Interviewer: The binder covers a patch of flavodoxin where loops meet helices, with exposed hydrophobic side chains bordered by polar and charged ones.

The target sequence is MKALVVYDSVYGNTEKIAKAIGDAIAPSGEVKVLRAGEASPSELVSIDLLIVGSPTHAGRPVQAVQEFLKKVPELSLKGVKVAAFDTRISKKIVGVFGYAAGRIVDNLKKKGGSLVASPEGFFVTGGEGPLKGGELERAAAWVKGILGAKK

The starting minibinder is QSEEEYRRDEHQFIYKKFRGYLRKIVGSKEFEEMAEEYKEYLAMYGLSFSTLIKEFPDEPEIVEALREKQ

Predicted structure:
């Protein structure tokens, strides 16, 4: 099993989640964890699982993640299992704008990906962090559920 | 897309969403109760009620409500 985790991060919170996800995958197969700006479309060749993560900025993924997604060709994810996550604050107004993970999932599905989990959000305290206690453990559990379900 | 263009697009998305949302709730109890949270959210993006007032010159009801809560 070959997985790719692509993310970007402003204050390090999304990076910590992405690395926890990668660490949870590593016992089950080959995994790369890359920043969106360092991930080229060639990294998508022969992968089984693509996970994309971003902070939520005004309901959208950050610029680097949006640019990575634009580089992914239509239908290029056919046969690839996909999932997405974001980091978010818990303020009510954020829900008016929506969340990055849902938008990422919509994009990945349009490119042919097979969604294997509902988009997931991990909570940050304040605007810059730290992560809410327990979120790294929750991220590991989330991806272990993905690995068990992809059969 | 440059960082300046991305930030401008982000601000325009915020303005569009806030304009539509505020049209629904100005004059309501919800607006009165949530005004401080709206200010805090805008501040995360370098924006304020004053910025919104400048962006919504044709929305007198919204402008009046924002000025009252500044």

How do they fit together?

Designer: All structures and effects on binding here are a model's predictions, presumably reasonable but never measured. The binder's first helix covers target Ala58, Arg60, Gln63 and Phe97. Its second lies against target Lys91 through Val94 and reaches His57 and Ala58.

Interviewer: What do the binder substitutions I14Y and Y41L do?

Designer: Predicted binding is reduced, and the variant cannot be placed reliably. Binder Ile14 and Tyr41 both originally touch target Phe97. Tyrosine may crowd position 14, or leucine may leave a gap at 41.

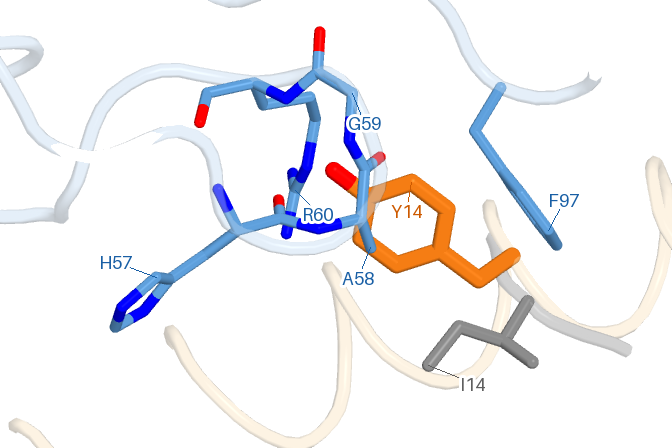
I14Y is overlaid on the earlier pose, with the old side chain gray, the new one orange and target residues, including Ala58 and Phe97, blue. Only one of the repeated predictions is pictured each time, with dashes for its possible hydrogen bonds; some don't hold up in repeat predictions, and the text doesn't count them.

Interviewer: And E10Q with K17V?

Designer: Predicted affinity is much higher, and both carry forward in the best design so far. Binder position 10 still grazes target His57, Ala58 and Arg60, while valine takes over lysine's contact with target Phe97. A compact, uncharged side chain plausibly suits that ring, but neither substitution is isolated.

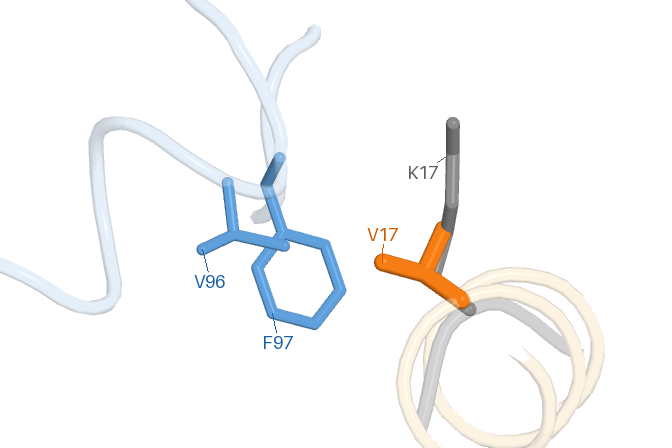
K17V is shown beside target Val96 and Phe97.

Interviewer: On that background, what about Y6R, E37D and M44Y?

Designer: Predicted binding is sharply reduced. Binder Glu37 hydrogen-bonds to the backbone of target Lys92 and Ile93. Aspartate, one carbon shorter, instead forms a salt bridge with target Lys91, perhaps a poor exchange. Binder Arg6 still touches target Gln63, but Tyr44 loses methionine's contact with target Ile89.

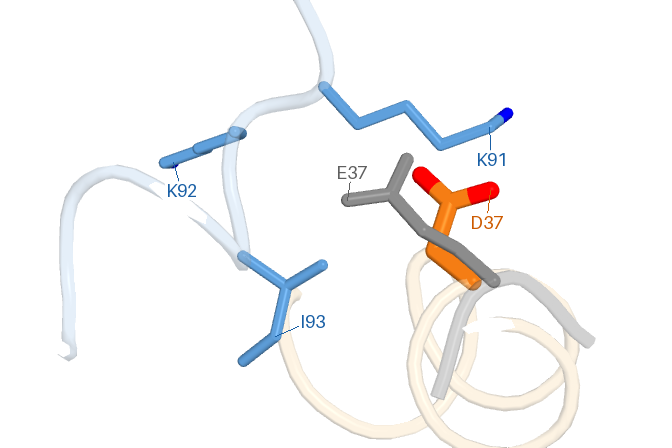
E37D appears with target Lys91, Lys92 and Ile93.

Interviewer: How do E3P, V17A and E37I fare?

Designer: They are computed to be strongly unfavorable, leaving no dependable arrangement. Isoleucine's side chain cannot make glutamate's hydrogen bonds, alanine offers target Phe97 less surface, and proline may disturb the binder's first helix.

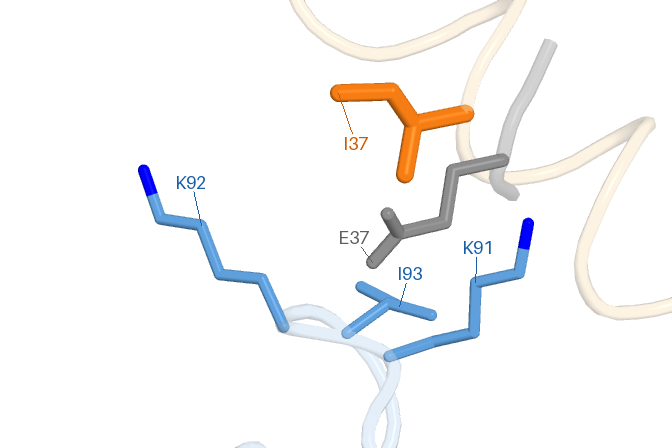
E37I is drawn beside target Lys91, Lys92 and Ile93.

Interviewer: What happens with S2L and Y6L?

Designer: Predicted affinity is much lower. Binder Leu6 keeps tyrosine's contact with target Gln63, but position 2 loses its light touch there, and the backbone of binder Gln1 loses its hydrogen bond to that residue. The binder's tip may be less well seated.

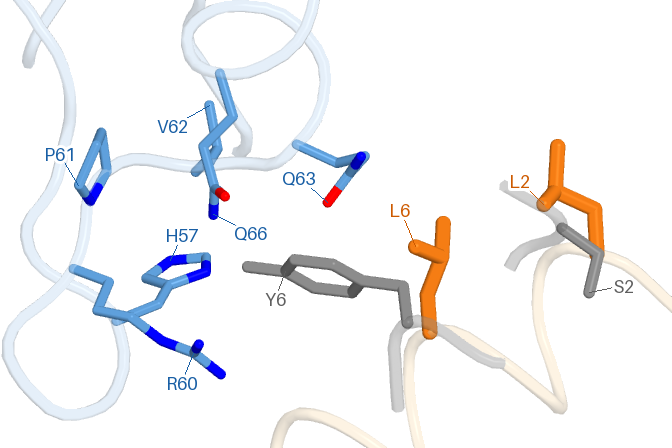
Y6L and S2L are shown near target Pro61, Val62 and Gln63.

Interviewer: And D9E, H11R and M34L?

Designer: Predicted binding is essentially unchanged, so they are not kept. Binder position 9 still only brushes target Arg60, and position 11 has no lasting partner. Leucine at 34 loosens the contact with target Lys92, apparently at little cost.

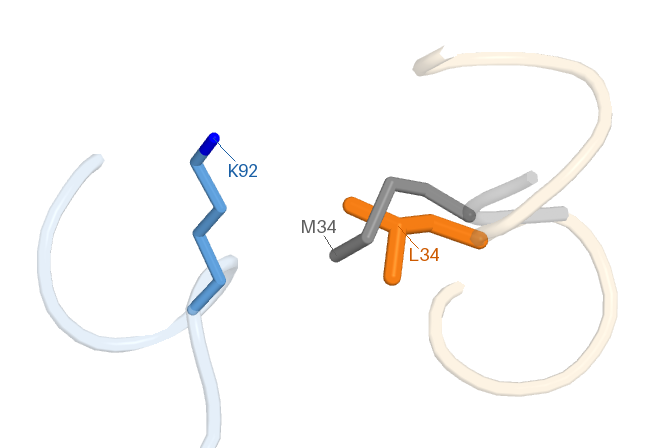
M34L appears next to target Lys92.

Interviewer: What about Y6R with E37A?

Designer: The pair greatly reduces predicted binding, and the binder's placement becomes uncertain. Alanine removes the carboxylate that bonds to the target backbone, while arginine replaces an aromatic ring against target Gln63. Either could matter.

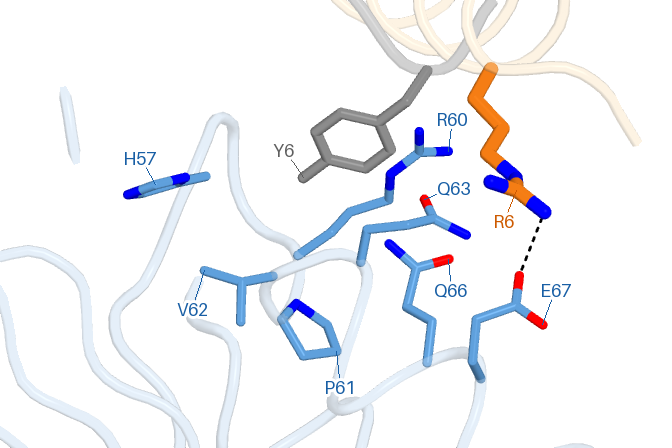
Y6R is drawn near target Arg60, Val62 and Gln63.

Interviewer: Suppose the substitutions are D9T, E37W and Y45V?

Designer: Predicted affinity is far lower, with no trustworthy complex to inspect. Binder Tyr45 normally hydrogen-bonds to the backbone of target Ala58, so replacing it along with Glu37 probably releases two anchors of the second helix.

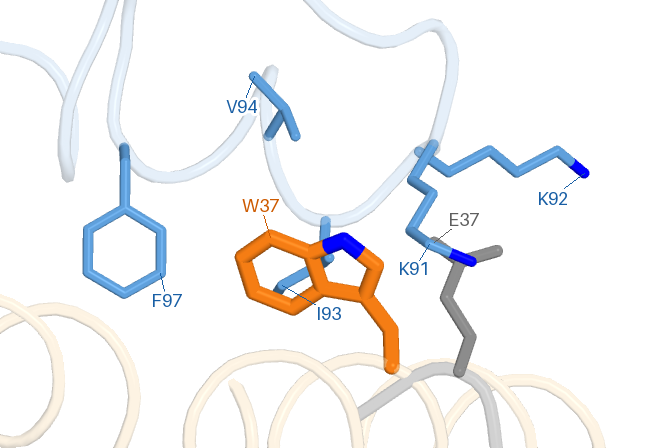
E37W is overlaid on the earlier pose beside target Lys91, Lys92 and Ile93.

Interviewer: How does V17L with Y41V compare?

Designer: It is computed to be highly unfavorable, and no clear binding mode emerges. Binder Tyr41 spans target Ile93, Val94 and Phe97, which valine is probably too small to do. Leucine at 17 may also fit poorly.

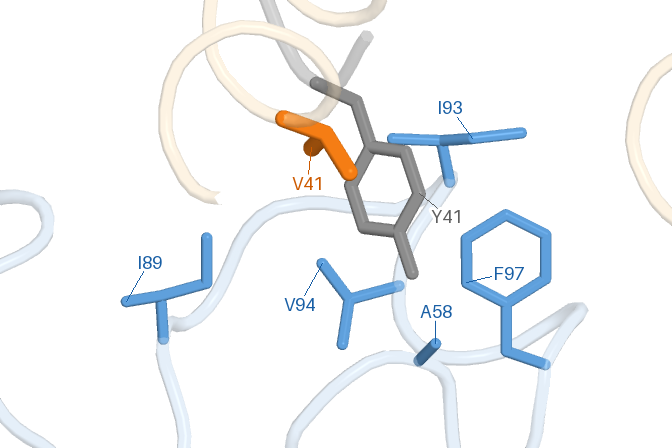
Y41V is shown with target Ile93, Val94 and Phe97.

Interviewer: And V17L with Q1V and Q10I?

Designer: Predicted binding is again greatly reduced, without a reliable placement. Both variants containing binder Leu17 fare badly, hinting that shape matters as well as hydrophobicity beside target Phe97. The accompanying substitutions leave that uncertain.

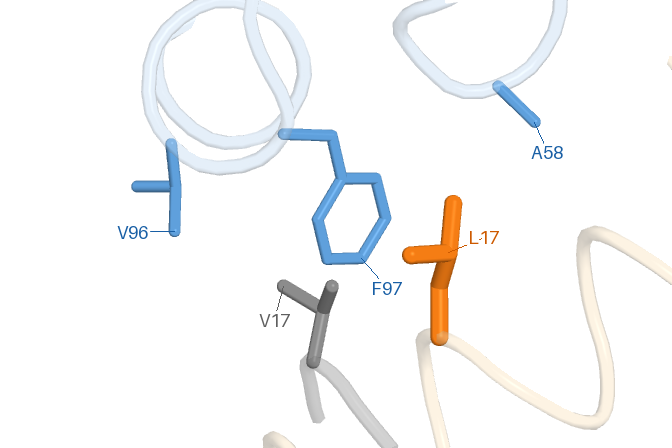
V17L appears beside target Ala58, Val96 and Phe97.

Interviewer: What comes of S2N and E37D?

Designer: Predicted affinity is lower. Binder Asp37 again trades the backbone hydrogen bonds for a salt bridge with target Lys91, suggesting that charge cannot replace reach. The binder also loses Gln1's bond to target Gln63 and Met34's contact with target Lys92.

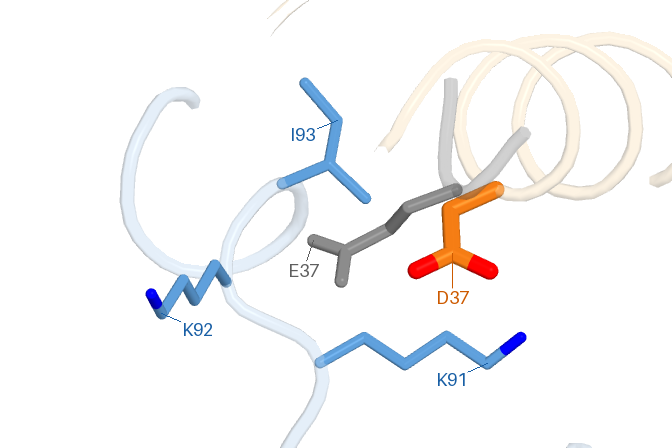
E37D is drawn with target Lys91, Lys92 and Ile93.

Interviewer: What about F18M, S28G and Y38I?

Designer: Predicted binding is greatly improved, and all three join the best design so far. Binder Met18 keeps phenylalanine's contact with target Phe97 but gives up target Ile93. That residue is still touched by binder position 38, and now by Met34 too. Binder Gly28 sits in a loop without steady target contact. Removing two bulky rings may let the helices settle better, though no single substitution can take the credit.

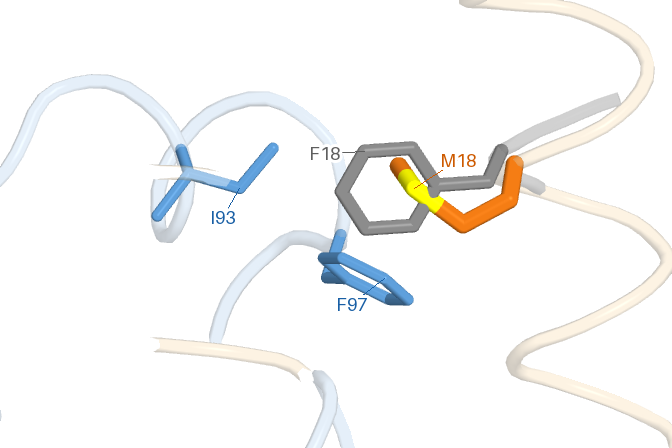
F18M is shown beside target Ile93 and Phe97.

Interviewer: From there, what do S2H, Y6Q and I14L do?

Designer: They lower predicted affinity substantially. Binder Tyr6 now rests against target Val62 and Gln63, and glutamine retains only the latter. Binder Leu14 keeps isoleucine's partners, but Phe13 leaves target Phe97, Ile38 leaves target Ile93, and Gln1 loses its hydrogen bond, suggesting a wider loosening.

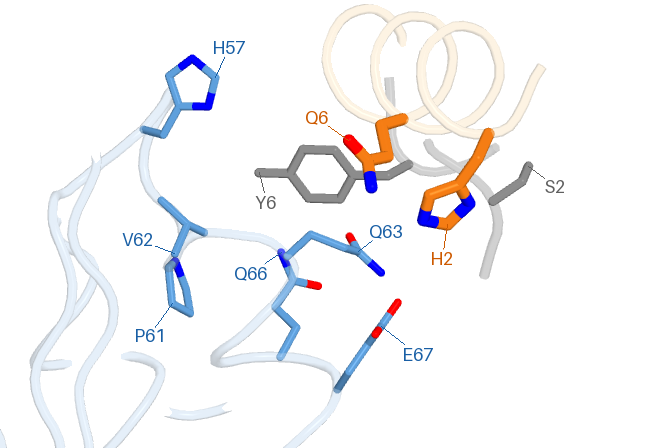
Y6Q and S2H appear near target Val62 and Gln63.

Interviewer: And F13S, Y21S and I38V?

Designer: That combination is computed to be very unfavorable, with the binder's position unresolved. Binder Phe13 covers target Arg60 and Phe97, Tyr21 covers target Ile93 and Val96, and Ile38 also meets Ile93. Shrinking all three probably strips away much of the hydrophobic interface.

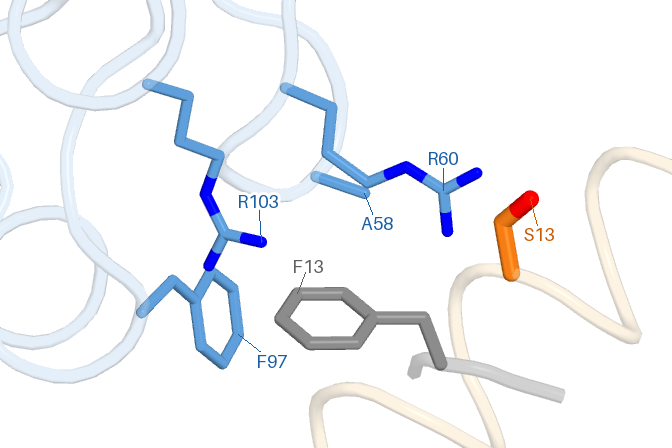
F13S is drawn with target Ala58, Arg60, Phe97 and Arg103.

Interviewer: How about Y6L with M44E?

Designer: Predicted binding is reduced. Binder Leu6 touches target Gln63 but misses Val62, and Glu44 loses methionine's faint contact with target Gly127. Binder Gln1's hydrogen bond and Tyr45's contact with target His57 also disappear, so either helix could contribute.

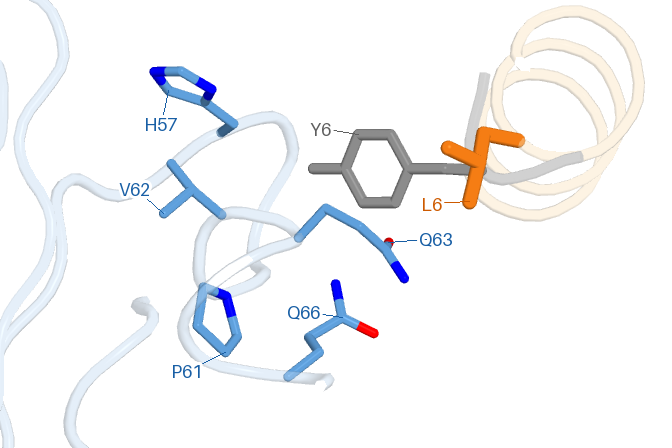
Y6L is shown near target Pro61, Val62 and Gln63.

Interviewer: And Y6R with Q10K?

Designer: Predicted affinity is lower for this pair. Binder Arg6 also misses target Val62, and both new positive charges lie near target Arg60, which may repel them. The binder additionally loses Gln1's hydrogen bond, Ile38's contact with target Ile93 and Tyr41's with target Val94.

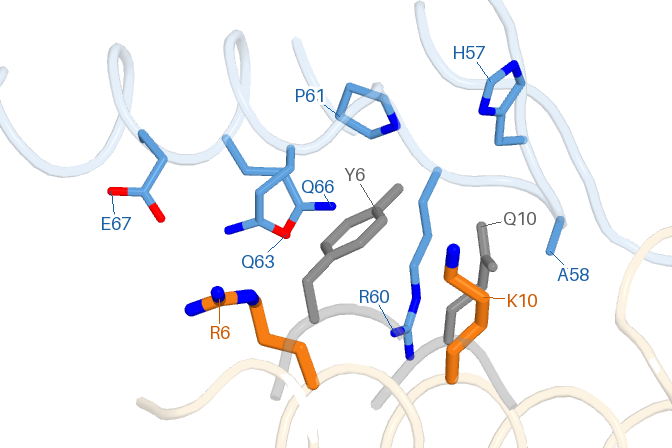
Y6R and Q10K appear with target Ala58, Arg60 and Gln63.

Interviewer: Which design is best overall?

Designer: The one carrying E10Q, K17V, F18M, S28G and Y38I. Its predicted binding is much improved over the start, and its interface is modelled with confidence.

Its sequence is QSEEEYRRDQHQFIYKVMRGYLRKIVGGKEFEEMAEEIKEYLAMYGLSFSTLIKEFPDEPEIVEALREKQ

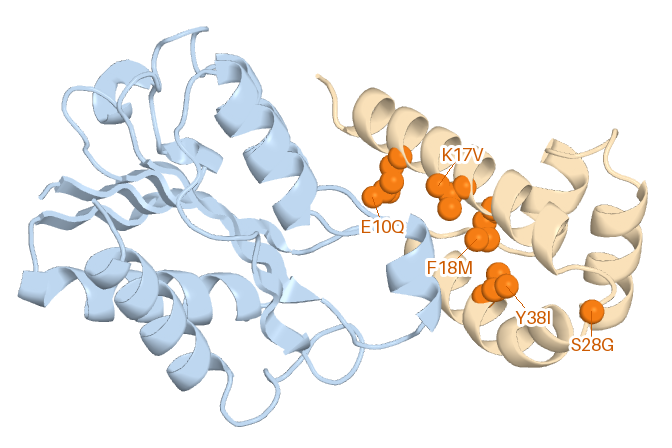
The whole final complex shows the target in pale blue, the binder in pale orange and side chains differing from the start as orange spheres.

Interviewer: So what does this target want from a binder?

Designer: The predictions favor a fitted hydrophobic cover over target Ile93, Val94, Val96 and Phe97. The binder supplies it with aromatic Phe13, Tyr21 and Tyr41, branched Ile14, Val17 and Ile38, and flexible Met18 and Met34. They also favor hydrogen bonds to the target backbone, from binder Glu37 to Lys92 and Ile93, and from binder Tyr41 and Tyr45 to Ala58. At the edge, binder Tyr6 lies against target Val62 and Gln63, while the backbone of binder Gln1 bonds to target Gln63 and Glu67.

They argue against replacing binder Tyr6, shortening Glu37 or removing its carboxylate, and shrinking the rings at 13, 21, 41 and 45. Even similar hydrophobic residues at 14 and 17 deserve caution. Because the substitutions come in groups, each preference remains an inference, best supported for glutamate at 37 and tyrosine at 6.